Target, the probable chemoreceptor glutamine deamidase CheD from Alphaproteobacteria: MSEAVIAPRERMIHVGQGEHHVSDAEGVVMTTILGSCIAACIRDPGLGLGGMNHFLLPEGDGGMNEDEARRYGVNAMEILINSLLRAGARRDRLEAKLFGGGAMFDRLRNIGAENAAFAKRFLSAEGIPVVGGDTGGTLARRIRYRPTTGQAMQRLLTDADPSVFTAERKLATPPPAPSGDLELF

Starting design, a 64-residue minibinder: VKIIELKNDPDLDDDDDDWPYVDDDGTIYFPNKELLELYVKRYEEMGFKVEKEGDTYYAYEDEQ

Predicted starting complex, target first:
Amino acid sequence: MSEAVIAPRERMIHVGQGEHHVSDAEGVVMTTILGSCIAACIRDPGLGLGGMNHFLLPEGDGGMNEDEARRYGVNAMEILINSLLRAGARRDRLEAKLFGGGAMFDRLRNIGAENAAFAKRFLSAEGIPVVGGDTGGTLARRIRYRPTTGQAMQRLLTDADPSVFTAERKLATPPPAPSGDLELF
Amino acid sequence: VKIIELKNDPDLDDDDDDWPYVDDDGTIYFPNKELLELYVKRYEEMGFKVEKEGDTYYAYEDEQ
Repeated sequence: MSEAVIAPRERMIHVGQGEHHVSDAEGVVMTTILGSCIAACIRDPGLGLGGMNHFLLPEGDGGMNEDEARRYGVNAMEILINSLLRAGARRDRLEAKLFGGGAMFDRLRNIGAENAAFAKRFLSAEGIPVVGGDTGGTLARRIRYRPTTGQAMQRLLTDADPSVFTAERKLATPPPAPSGDLELF
Repeated sequence: VKIIELKNDPDLDDDDDDWPYVDDDGTIYFPNKELLELYVKRYEEMGFKVEKEGDTYYAYEDEQ
């Protein structure tokens, strides 16, 4: 009986907005729920080590300009990548999957598409290939990701899930500015 | 233009959760044909154009 087909106990780790997690432990499954937010799932396949974040770009209508909003996105991505590097990942082996970025709410501006475009541009500039994923559309998503194998599972949520919209509405308000910019090592 | 490949893979473990799997090649695999066809309809409802070639569906999103 294959271990890939019948897993022993799995440990589910929820990754909320503004959070990240990395792991090389078999049986860990990282999960999140996304509306307009992005989850980047990044791993080193040579080590069986990976991680997930969950972020959005804050809107700049509260006195925050686009450069400040971009910094929140950059920080979220750099923190995840630096956590992988500190755990022993090699930068030249990293690969990513991206999820989320749905057009939530009847807005004139498609914030989800902007979040997805940022994530793709960031990873391209860092030389990290995006090997899979699903971004955009108009539906929310539930994601499961195995950091040791890179296996990703996605459900499109067809009805409004109040818990998803509640979290996304709270996260659309700009958070306090993060301390300093981080750079990748 | 965004292109997503959607395939049924009967070798997937079809557990009680019925989860689509997103592979490293960018293809989404479905453990049964009923779930695959449900998702084809969902992509069409989101405005994707869906074409079938053999046993594979290709979902195209219009450019922004």

The site lay mainly on the target's strands, around K97 and F99, V131 to G137, R141 to R144 and Q151 to L156. In the starting design, the binder's second strand paired with the backbone of target A152 and Q154. Binder W19 and D24 flanked that pairing, D24 forming salt bridges with target R43 and K97, while the binder's first helix reached target D134 and L156. All structures and binding effects described here came from computation, and none was measured.

## Round 1: D18N

Binder D18, in a loop, only grazed target R155 and was swapped for asparagine. The variant ranked about level with the starting design and was not kept. N18 grazed the same arginine, suggesting that the charge contributed little.

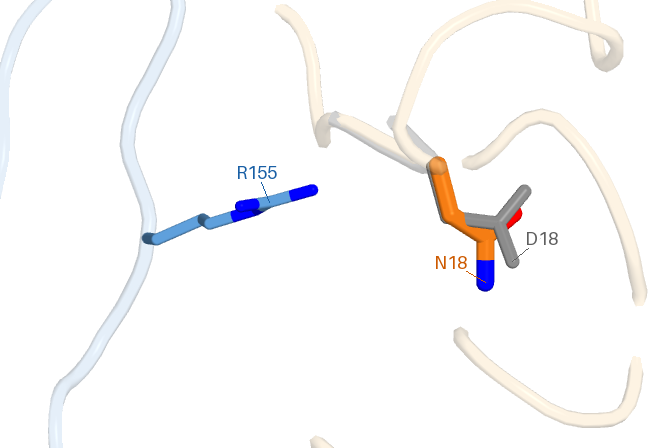
D18N beside target R155, with the old side chain gray, the new one orange and target residues blue. Dashes in these pictures mark polar contacts in a single prediction; the discussion ignores those that don't recur across predictions.

## Round 2: D13E

This swap lengthened binder D13, a loop residue with no stable target contact. The ranking hardly moved, and the starting design remained the working design. E13 found no partner either, so the extra methylene probably had nothing to act on.

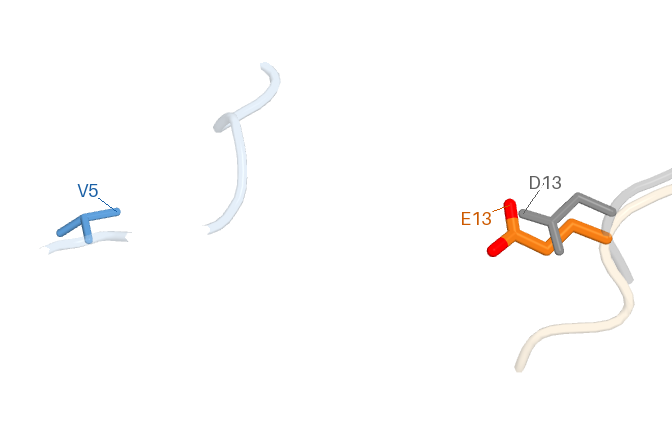
D13E, shown with target V5.

## Round 3: Y43F

Binder Y43, on the first helix, hydrogen-bonded to target D134 and packed against D134 and L156. Replacing it with phenylalanine ranked far worse and was rejected. The variant could not be placed on the target with confidence. Since only the hydroxyl had been removed, its bond to the D134 carboxylate was probably an important anchor.

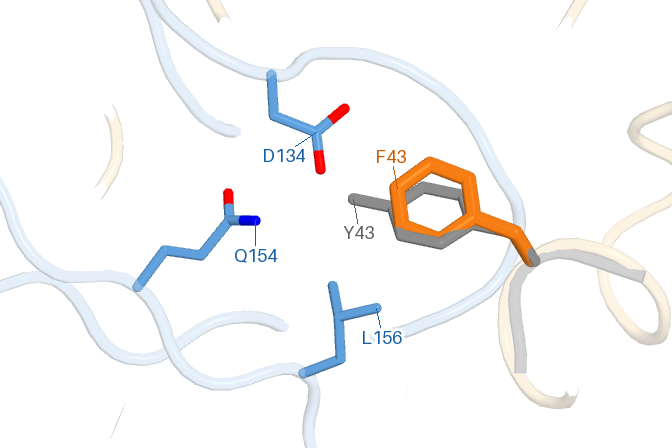
Y43F laid onto the earlier design's pose, with target D134, Q154 and L156.

## Round 4: Y21D

On the binder's second strand, Y21 rested against target Q151 and M153. With aspartate there, the design ranked worse and was set aside. No reliable binding mode emerged. A short, charged side chain presumably made a poor neighbor for the methionine, and aspartate is also a weak strand former.

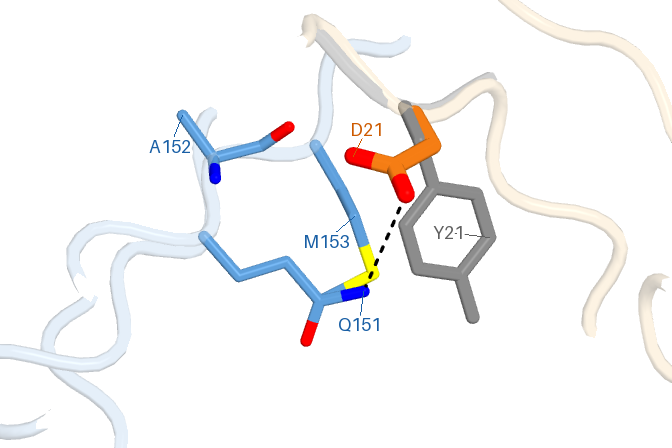
Y21D, shown with target Q151, A152 and M153.

## Round 5: P20E

Binder P20, in the same strand, packed against target Q154 and shared a backbone hydrogen bond with it. It was swapped for glutamate. The variant ranked far better and became the working design.

E20 kept both interactions and added a side-chain hydrogen bond to Q154, and the binder shifted on the target. Binder R42 gained a salt bridge with target D134, binder Y39 moved its hydrogen bond from the target L156 backbone to Q154, and binder V22 packed on target G132 in place of A152. Binder K2 lost its bond to the target T135 backbone. Proline lacks an amide hydrogen and constrains the backbone, so its removal may have let the strand settle more favorably, whatever glutamate itself contributed.

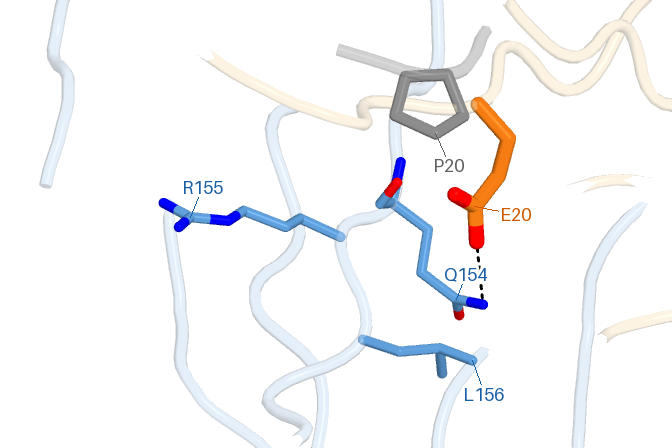
P20E, shown with target Q154, R155 and L156.

## Round 6: W19E

Binder W19, in the loop just before the pairing strand, lay across target R142, R144, M153, Q154 and R155. Glutamate in its place ranked far worse, so tryptophan stayed. The prediction gave no trustworthy arrangement of the complex. Losing the broad indole surface probably mattered in this design, and putting another negative charge beside binder E20 in an already acidic stretch may have added to the cost.

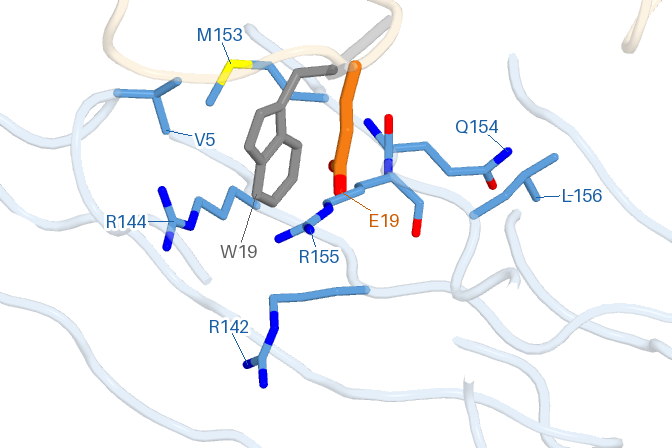
W19E laid onto the earlier design's pose, with target residues including R142, R144, M153, Q154 and R155.

## Round 7: E20N

Binder E20, which held target Q154 through both backbone and side chain, was swapped for the shorter, neutral asparagine. This ranked better and was carried forward. N20 retained the backbone bond and the packing but lost the side-chain hydrogen bond, which was evidently dispensable. Reduced size or removal of the charge may have helped, though the contacts did not show why.

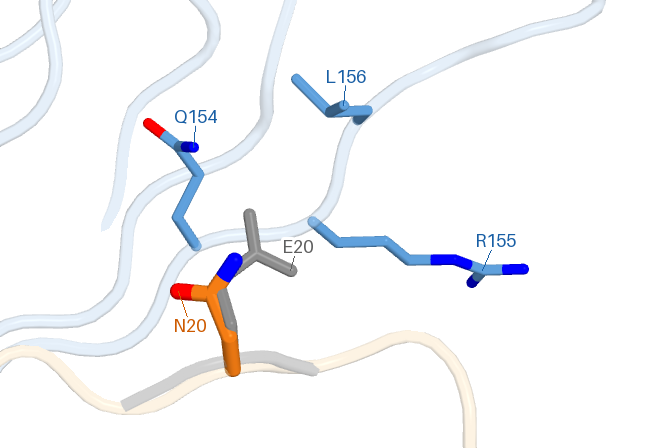
E20N, shown with target Q154, R155 and L156.

## Round 8: W19E

With N20 in place, binder W19 covered target R142, I143, R144, M153, Q154 and R155, and it was again swapped for glutamate. The result ranked worse than the working design and was dropped. E19 formed salt bridges with R142 and R144 but kept its packing only on M153. In this background, the ion pairs apparently fell short of replacing the ring's coverage.

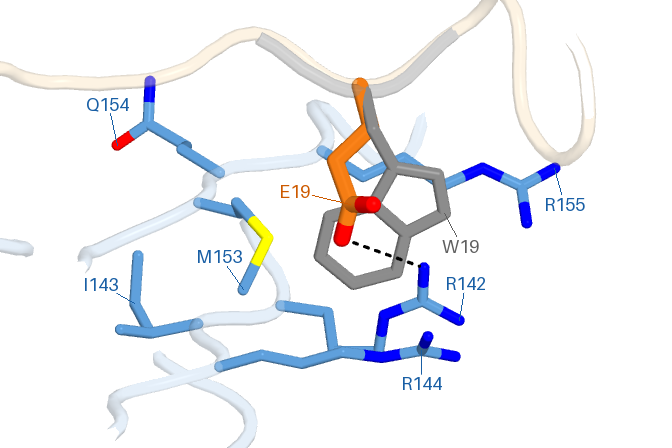
W19E, shown with target R142, I143, R144, M153, Q154 and R155.

## Round 9: M46A

Binder M46, on the first helix, lay against the target loop residues G136 and G137. Shortened to alanine, it gave a design that ranked far worse and was discarded. A46 made no lasting contact with the target. Binder R42 also lost its packing on target L156, although binder N20 gained a hydrogen bond to target Q154. Glycines leave the backbone exposed, and a long, flexible, nonpolar side chain was probably needed to reach and cover it.

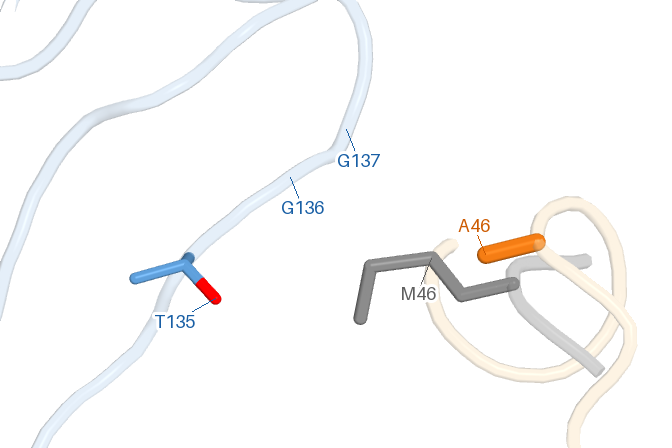
M46A, shown with target T135, G136 and G137.

## Round 10: Y21I

Isoleucine was tried in place of binder Y21, which still packed against target Q151 and M153. The two designs ranked about the same, and tyrosine was retained. I21 only brushed target Q151, A152 and M153. Close ring packing therefore seemed unnecessary. Unlike aspartate, isoleucine is uncharged and favors strands, which may explain why it was tolerated.

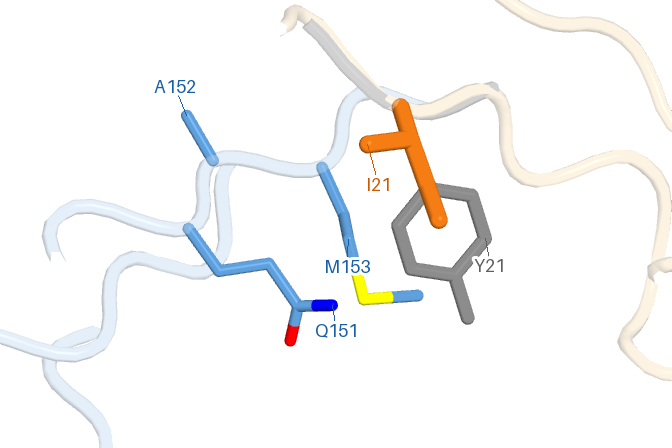
Y21I, shown with target Q151, A152 and M153.

## Round 11: R42W

Binder R42, on the first helix, formed a salt bridge with target D134 and packed on target L156, while lying near the like charge of target R141. The swap to tryptophan ranked far worse and was not adopted. W42 packed against target G136, G137, L139 and L156. Elsewhere, binder I28 came against target D134, and binder N20 hydrogen-bonded to target Q154. These gains apparently could not offset the lost salt bridge. Together with Y43F, the result suggested that D134 needed polar partners.

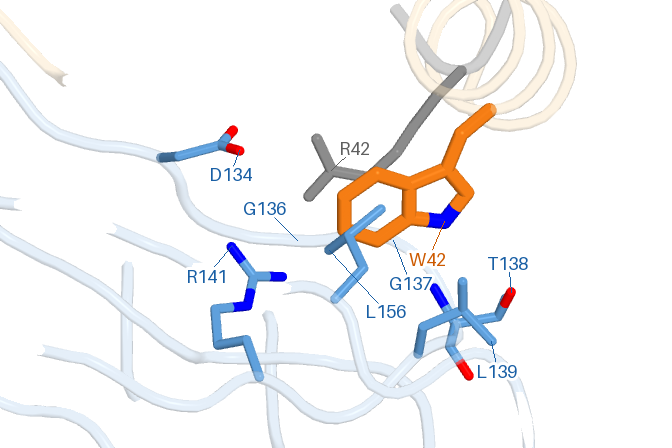
R42W, shown with target residues including D134, G136, G137, L139, R141 and L156.

## Round 12: D16E

Binder D16, in the acidic loop, made only glancing contact with target R155. Extending it to glutamate left the ranking essentially unchanged, and the working design stood. E16 had no consistent target contact, so the original one was probably incidental.

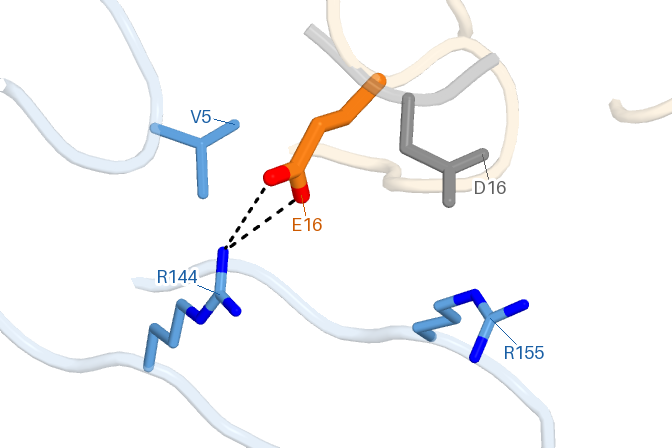
D16E, shown with target V5, R144 and R155.

## Round 13: Y21F

This swap removed the hydroxyl from binder Y21, whose side chain lay on target Q151 and M153. The variant ranked neither better nor worse and was not taken up. F21 packed on Q151 alone. In contrast to binder Y43, this tyrosine had made no hydrogen bond to the target, which probably explained why its hydroxyl could be spared.

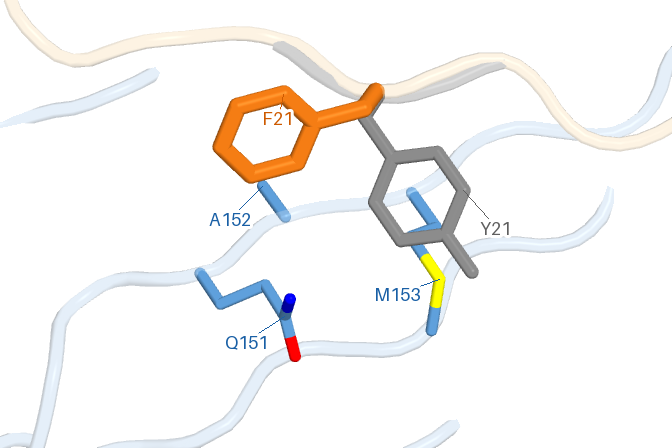
Y21F, shown with target Q151, A152 and M153.

## Round 14: N20A

Binder N20 packed against target Q154 and was hydrogen-bonded to it backbone to backbone. Trimmed to alanine, the design ranked better and took over as the working design. A20 kept only the backbone bond. Each step from glutamate through asparagine to alanine had shed side-chain contact and improved the ranking. The position thus appeared to serve through its main chain, with a small residue perhaps interfering least with strand pairing.

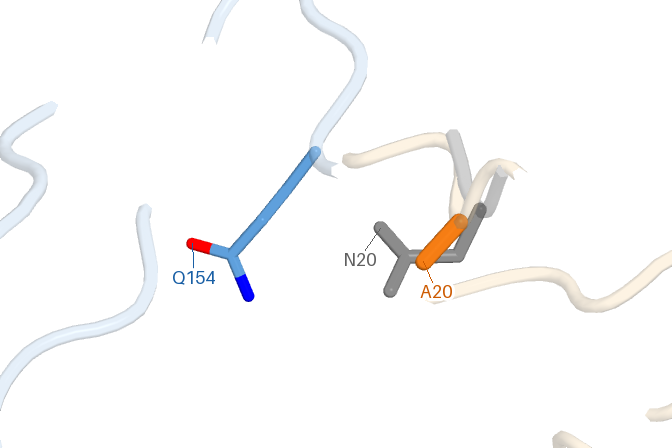
N20A, shown with target Q154.

## Round 15: G26M

Binder G26, in the third strand, shared a backbone hydrogen bond with target V131 and was swapped for methionine. No real change in rank followed, and glycine stayed. M26 preserved the bond and packed on target V131 and G132. Binder V22 traded target G132 for A152, and binder Y21 lost contact with target Q151. There seemed to be room for a side chain here, but the gains and losses may have canceled.

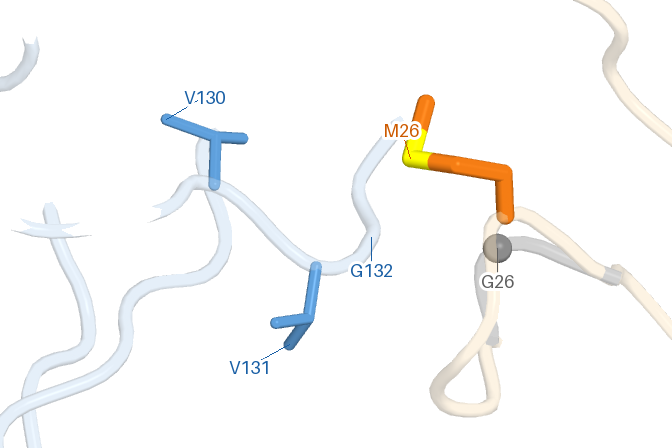
G26M, shown with target V130, V131 and G132.

## Round 16: W19E

In the A20 design, binder W19 lay on target R142, R144, M153, Q154 and R155, and it was replaced with glutamate. This time the variant ranked about the same as the working design, which kept its tryptophan. E19 formed salt bridges with R142 and R144 and packed on both M153 and Q154.

The cost of this swap therefore depended on its neighbor: large beside E20, clear beside N20 and negligible beside A20. A better-seated strand may have relied less on the ring, or may have placed glutamate well enough to compensate.

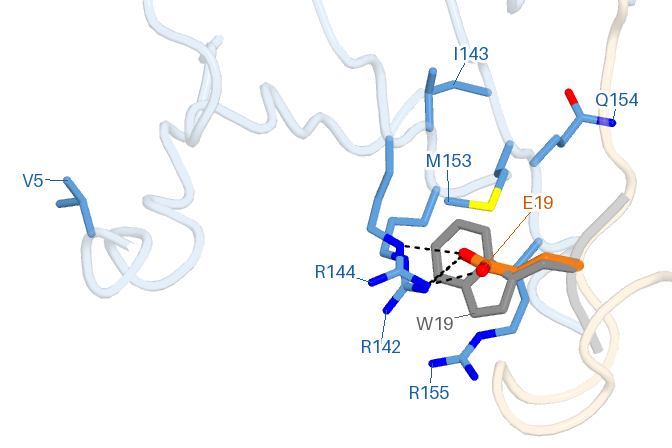
W19E, shown with target residues including R142, R144, M153, Q154 and R155.

## Round 17: K2I

Binder K2, on the first strand, had begun with a salt bridge to target D134 but had no stable target contact in the working design. Isoleucine at this position ranked worse and was rejected. I2 made no stable contact either, and binder Y21 lost its packing on target Q151. The contacts did not explain the drop, although an effect on the binder's fold or overall charge was possible.

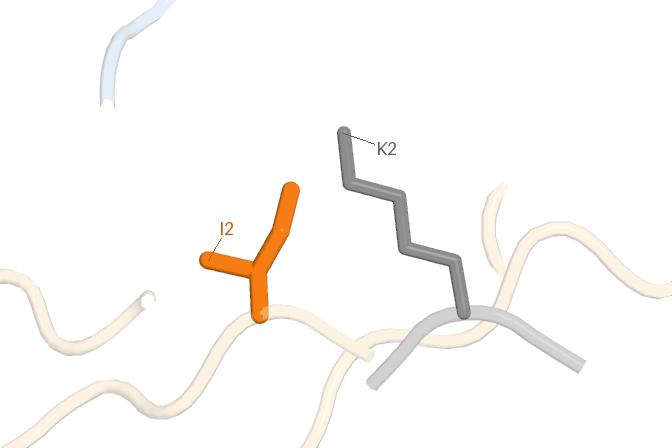
K2I, with the old binder laid onto the new pose and no target residue close enough to be drawn.

## Round 18: D18N

Binder D18, now lightly touching target Q154 and R155, was again swapped for asparagine. The ranking held about steady, and the swap was not kept. N18 packed on R155, while binder Y21 lost contact with target Q151. As in round 1, the charge at this loop position seemed to matter little.

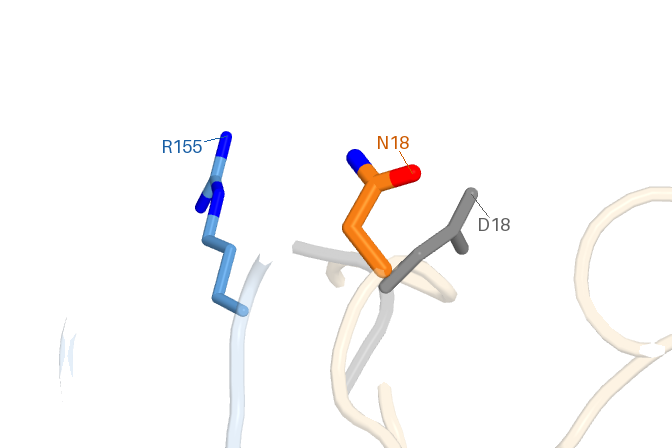
D18N, shown with target R155.

## The final design and what the target favored

The best design overall was the one from round 14: VKIIELKNDPDLDDDDDDWAYVDDDGTIYFPNKELLELYVKRYEEMGFKVEKEGDTYYAYEDEQ

It differed from the start only by P20A, reached by way of glutamate and asparagine. It ranked far better than the starting design, and its interface was predicted with confidence.

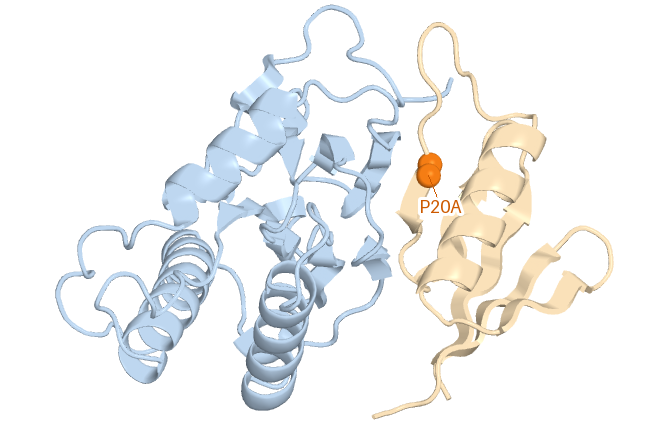
The whole final complex, with the target pale blue, the binder pale orange and the side chain that differs from the start as orange spheres.

The predictions favored a binder strand paired with the backbone of target A152 and Q154, with a small residue, alanine, at position 20 and no proline there. Binder position 21 accepted tyrosine, phenylalanine or isoleucine, but aspartate ranked worse. At binder position 19, tryptophan spread over target R142, R144 and M153 was the dependable choice, and glutamate matched it only alongside A20.

On the binder's helix, the predictions favored polar partners for target D134, namely the charge of R42 and the hydroxyl of Y43, together with the long nonpolar side chain of M46 over target G136 and G137. Binder V22 on target F99, binder D24 against target R43 and K97, and binder Y39 on target Q154 and L156 also formed part of the modeled interface, but were never varied.

Conservative swaps at binder loop positions 13, 16 and 18 made little difference, as did methionine at 26, whereas lysine was preferred to isoleucine at 2. Above all, the predictions argued against shortening binder M46 or exchanging the polar partners of target D134 for nonpolar rings, even where a ring added packing.